# Mutating a minibinder against a TfoX N-terminal domain-containing protein

A phenylalanine on a short loop is the landmark of this site on the TfoX N-terminal domain-containing protein from Micrococcus terreus. Around it lie methionines, leucines and a tryptophan, with lysines and an arginine adding positive charge.

The target sequence is: MTTRADCPDSTGLRPSQAEYLLRTMIAGRTDVAGDVQEKTMFGQRAFMVRGALAVTIGTDGLLVRVDPDRSALLQGRPGAEPARMGQKSMGPSWIRVDTAVLDAEALADWLSEAIDYNDLLTLP

The starting binder, a helical protein of 66 residues, is: QMSEEEFEEFVEFVAYTFDLGEEYEELKKKGISIKNIAKEFYKIMMSDKSNVRESAREFLEELLKQ

Here is the predicted structure of the unmutated complex.
Amino acid sequence: MTTRADCPDSTGLRPSQAEYLLRTMIAGRTDVAGDVQEKTMFGQRAFMVRGALAVTIGTDGLLVRVDPDRSALLQGRPGAEPARMGQKSMGPSWIRVDTAVLDAEALADWLSEAIDYNDLLTLP
Amino acid sequence: QMSEEEFEEFVEFVAYTFDLGEEYEELKKKGISIKNIAKEFYKIMMSDKSNVRESAREFLEELLKQ
């Protein structure tokens, strides 16, 4: 009977909460923290690692760059779907995730997938 | 319509998601019109082309030759 405007179910993150958590989690990862740049891109907050885009977050959810060989497996996760730009596919590396179905642990798992692939792209 | 900032943000987003960030940054150094890049990227995204990434790459590479 009582409905509070800011009382979502216990599993969902708003985009602003996801952004804060991403920033905090990245800052705590000594393996990448010194190599991160944030940029605003097309209304999304982008986290760049060693010059390559790893994740973005905005009102359209989380955009994650993943190993394309893992993409089919990762697309089975809650709220995940192939990312599109308009009606065009962005390719298998790009997954869009609805933050409303994510908790902090799931978000950290997505961040780890992004950093793992970023390591393949950017480390010798 | 869109401001200069909005054109740049759009072009930057497309370029970095298509692995064209280096090409984009070089074109910026050359003073190439961001608005022209945005218009062409928009045309590519709205087209019937099947490989929009390659089309965007070809366009930026051609601009770099100029």

Every structure and binding outcome here is computed, and none is an experimental measurement.

At the start, the binder's first helix lies against target M41, F42, M48, L63, M85, M90 and W94. Binder E12 and D19 form salt bridges with target K39 and R65, respectively, while residues around the start of helix 4 meet the target loop carrying K88.

1. The first mutant is F13I+D48P. Binder F13, in helix 1, rests against target M41, F42, L63 and M85, while loop residue D48 grazes target K88. The pair scores below the starting design and is dropped. No reliable binding mode emerges, and lost aromatic bulk cannot be separated from proline's effect on the loop.

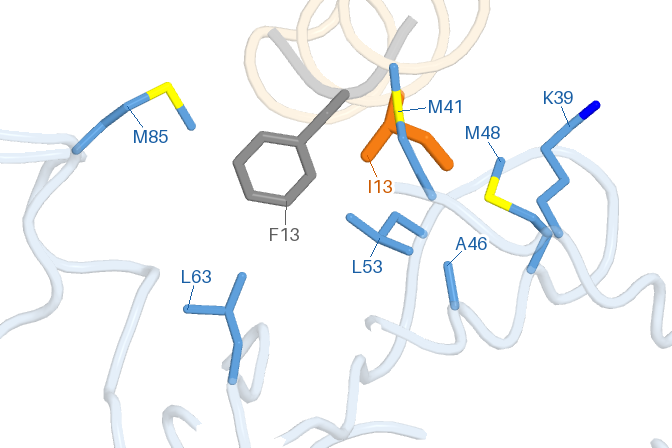
F13I near target M41, L63 and M85, with the old side chain gray, the new one orange and target residues blue. In every panel, a dashed line is a polar contact in that particular model; the description keeps to bonds found in a majority of the models.

2. V52E replaces a helix 4 valine that leans on target K88. The calculation rates it about level with the start, so valine stays. The glutamate keeps that contact and adds a salt bridge to the lysine, a gain perhaps offset by the cost of desolvating the charges.

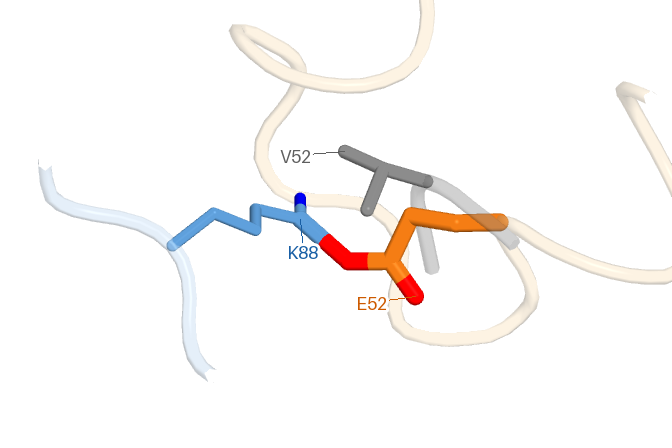
V52E beside target K88.

3. E9V+Y16F alters helix 1, where E9 brushes target T40 through G43 and Y16 contacts target M41 and M48. This mutant underperforms in silico. It cannot be placed with confidence, and either mutation could be responsible.

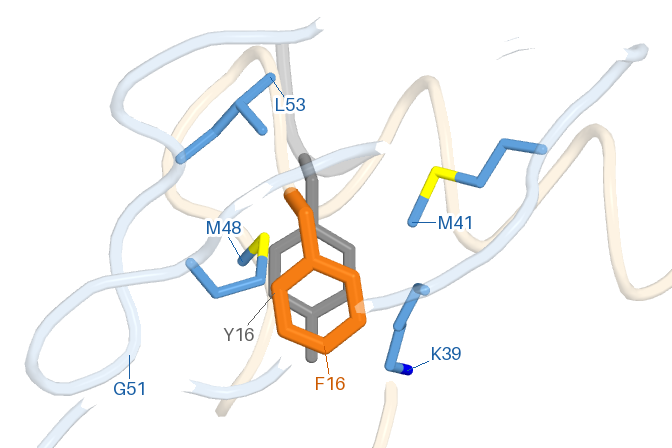
Y16F near target K39, M41 and M48.

4. F13V alone changes the ring that meets target M41, F42, L63 and M85. It is predicted to bind worse than the start. No dependable pose is found; a small, branched side chain probably fills this hydrophobic patch poorly and suits a helix less well.

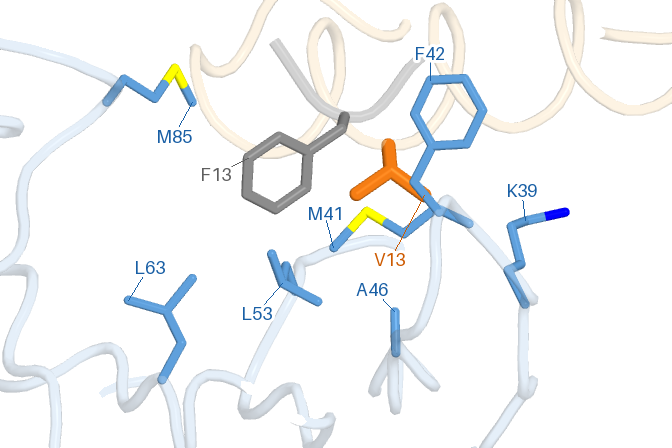
F13V among target M41, F42, L63 and M85.

5. S55W puts tryptophan at a helix 4 position where serine makes no consistent target contact. The mutant scores far above the start and becomes the running best. The indole lies against target M85, K88 and M90, and the binder shifts. Binder E9 gains a hydrogen bond to the backbone of target F42, and binder F13 and Y16 reach target M90 and K39, respectively, while binder V14, T17 and S47 give up contacts. Covering the methionines and the lysine's aliphatic stem likely drives the gain.

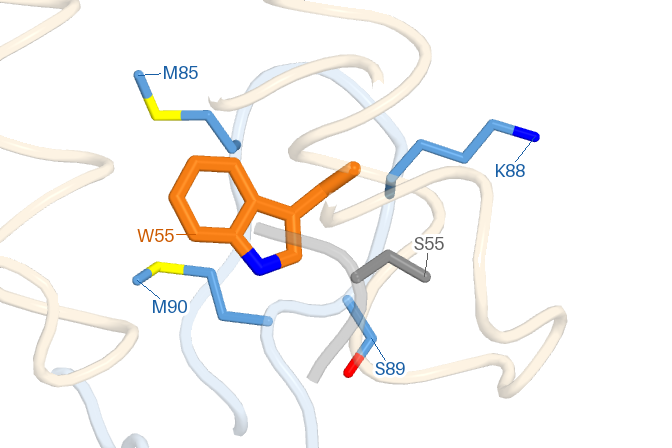
S55W with target M85, K88 and M90, the old binder laid onto the new pose.

6. F13L+F59L exchanges two binder rings for leucines. F13 touches target M41, F42, L63, M85 and M90, and F59, in helix 4, touches target M85. The calculation strongly disfavors the pair relative to the running best. L13 retains only target F42 and M85, and L59 has no lasting contact. Leucine seems to lack the reach, though the blame cannot be apportioned.

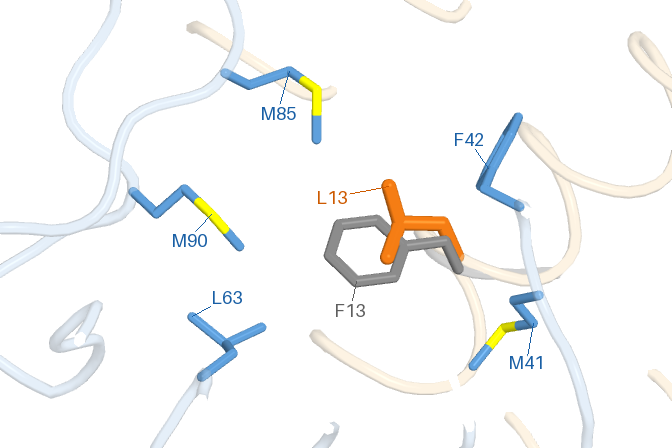
F13L among target M41, F42, L63, M85 and M90.

7. E25D shortens a helix 2 residue that forms a salt bridge with target K39. Predicted binding is much worse. The bridge survives, but the pose shifts: binder W55 leaves target M85 and K88, and binder E54 loses its bridge to that lysine. Holding target K39 with a shorter side chain may pull helix 4 out of position.

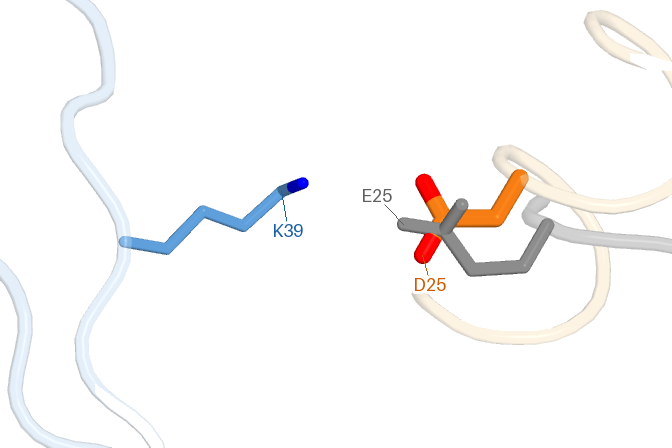
E25D beside target K39.

8. N51P+F59E changes helix 4 at N51, which has no regular target partner, and at F59, which sits on target M85. It scores far below the running best. Without a trustworthy pose, either the proline or the new charge could be the cause.

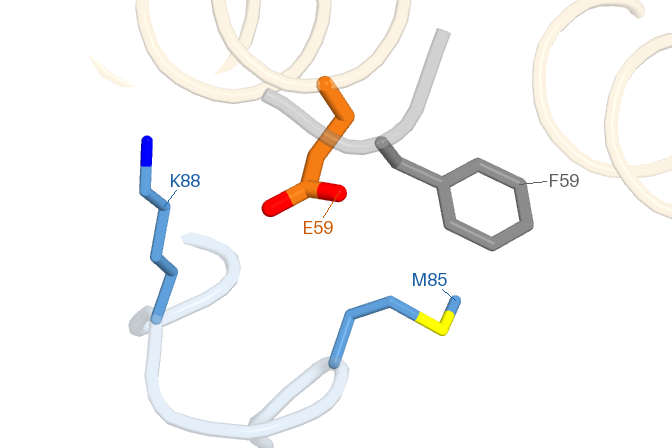
F59E near target M85 and K88.

9. F59E now comes alone, replacing the same ring on target M85. It underperforms the running best by a wide margin in silico. The glutamate finds no stable partner, and binder E54 loses its bridge to target K88. This mutation is thus sufficient for a large drop, presumably because a carboxylate cannot cover a methionine as phenylalanine does.

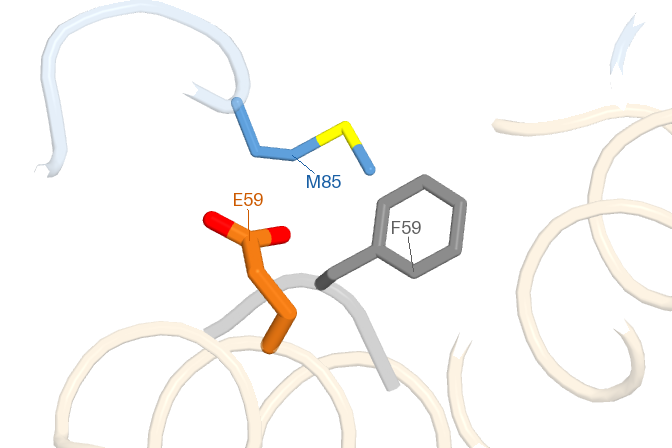
F59E beside target M85.

10. In E12V+E54Y, both original binder residues make salt bridges: E12 with target K39, while also touching target M41, and E54 with target K88. The mutant is heavily disfavored by the calculation. V12 keeps only the methionine contact, and Y54 does not settle against the target. Both bridges go, but they need not matter equally.

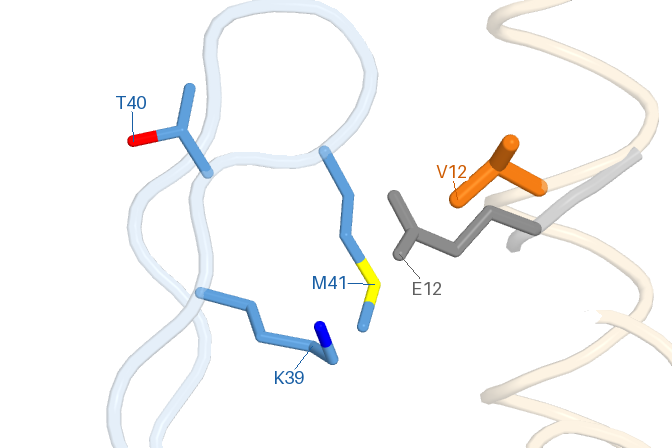
E12V near target K39, T40 and M41.

11. T17A trims a helix 1 threonine that rests on target W94. It is predicted to bind much worse than the running best. Alanine still touches the tryptophan and gains a backbone hydrogen bond with target R65, so local contacts do not explain the drop. The cost may arise in helix 4, where binder E54 loses its bridge to target K88 and binder W55 leaves that lysine.

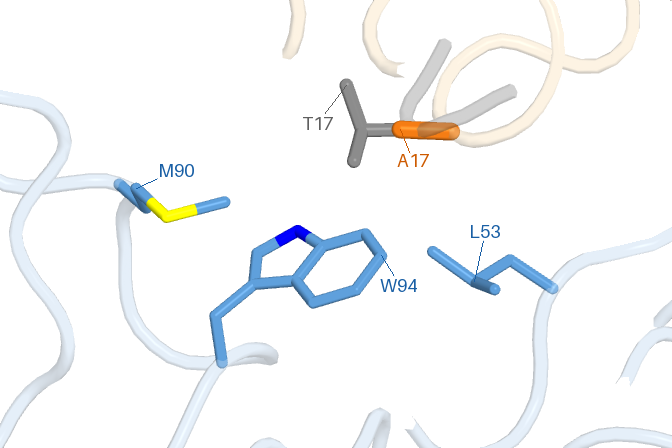
T17A near target L53, M90 and W94.

12. Y16M replaces the binder tyrosine lying across target K39, M41 and M48. The result scores well below the running best, by a large margin. Its placement is uncertain, but a flexible methionine may be a poor substitute for the broad, rigid ring.

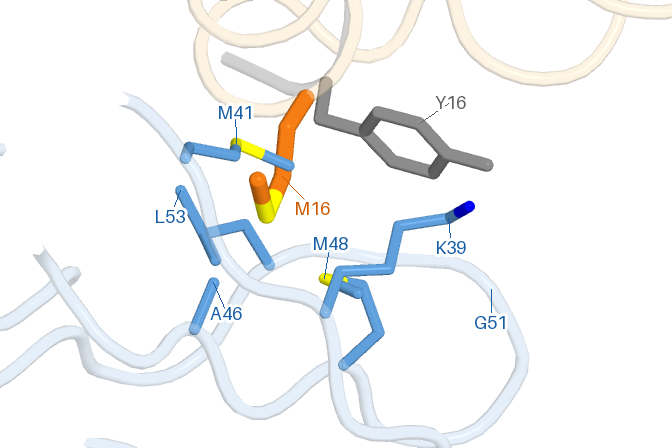
Y16M near target K39, M41 and M48, the mutant laid onto the earlier design's pose.

13. F10R+E12L changes helix 1 at F10, which contacts target F42, and E12, which pairs with target K39 and touches target M41. The mutant greatly outperforms the running best in silico and replaces it, with S55W retained. R10 still lies against target F42, and L12 keeps target M41 while forgoing the salt bridge. Binder E9 adds contact with target T40 and a hydrogen bond to the backbone of target G43. Leucine may suit the methionine better, and the helix may sit closer to the loop, but neither mutation can be credited alone.

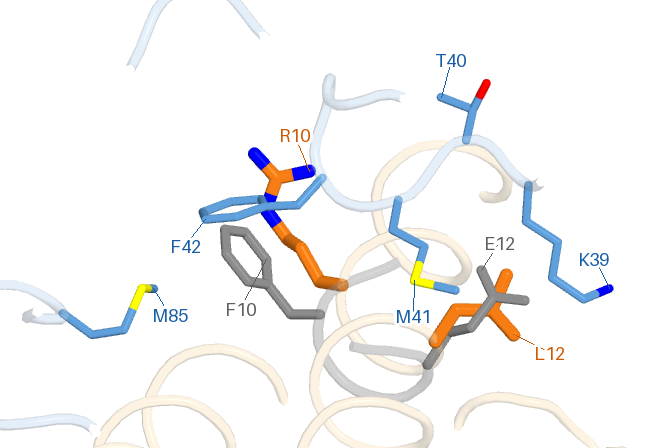
F10R+E12L with target K39, T40, M41, F42 and M85.

14. V52E returns in this new background, where the valine touches target G91. The score is essentially unchanged, and the mutation is not kept. Glutamate reaches target P92 as well, but that extra contact appears to add little.

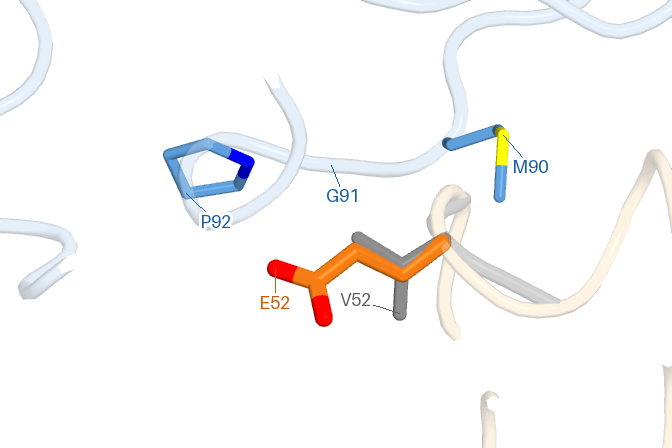
V52E near target M90, G91 and P92.

15. Y16M+F18S takes the tyrosine off target K39, M41 and M48 and replaces F18, a helix 1 residue with no persistent target contact. The calculation strongly disfavors it against the running best. M16 touches target M41, M48, A52 and L53 but misses K39, and S18 stays off the interface. This fits a preference for tyrosine at position 16, although F18S could also disturb the binder's own fold.

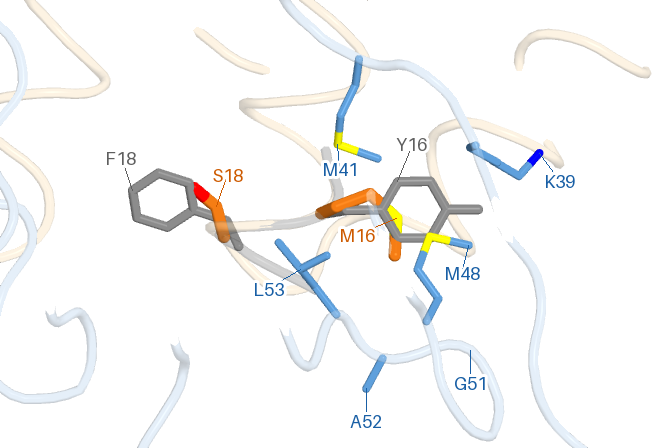
Y16M+F18S with target K39, M41, M48, A52 and L53.

16. T17A+E61K alters the threonine on target W94 and reverses a helix 4 charge that has no steady partner on the target. It scores below the running best and is dropped. A17 still meets the tryptophan and K61 remains unengaged, so the contacts offer no clear explanation.

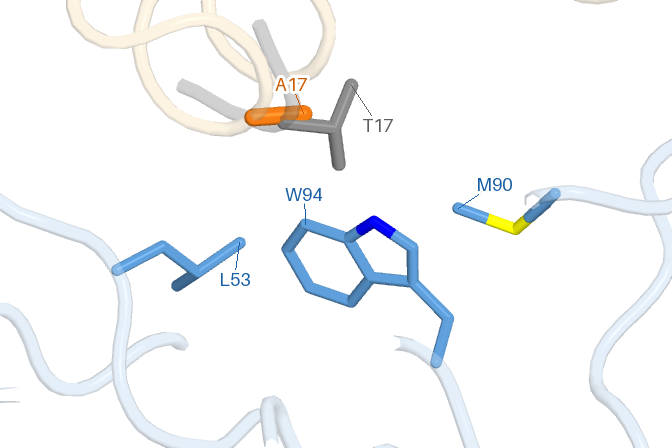
T17A with target L53, M90 and W94.

The best design overall is mutant 13, which carries F10R+E12L+S55W and is predicted to bind far better than the start, with a confidently modelled interface.

Its sequence is: QMSEEEFEERVLFVAYTFDLGEEYEELKKKGISIKNIAKEFYKIMMSDKSNVREWAREFLEELLKQ

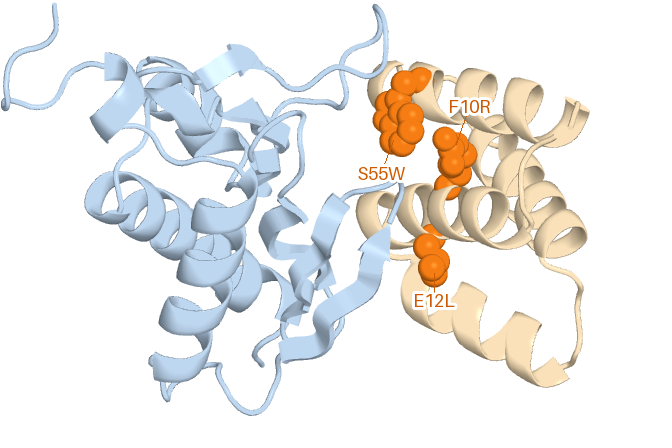
The final complex, with the target pale blue, the binder pale orange and the side chains of F10R+E12L+S55W as orange spheres.

The predictions favor a binder that covers this methionine-rich site with aromatic rings from helices 1 and 4. Binder F13 spans target M41, F42, L63, M85 and M90, and binder Y16 covers target K39, M41 and M48. From helix 4, W55 lies on target M85, K88 and M90, and F59 on target F42 and M85. Binder R10 and L12 are favored as a pair, and threonine is preferred to alanine at position 17, against target W94.

Around these rings, the favored design sets acidic side chains against the target's positive charges: D19 against target R65, E25 against target K39, and E54 and E58 against target K88. Binder E9 hydrogen bonds to the backbone of target F42 and G43. Salt bridges are not uniformly valuable, since the one from binder position 12 can be given up and adding one at position 52 brings no computed gain. The predictions argue against shortening binder E25, placing a negative charge at position 59, or trading the rings at positions 13, 16 and 59 for smaller or more flexible side chains.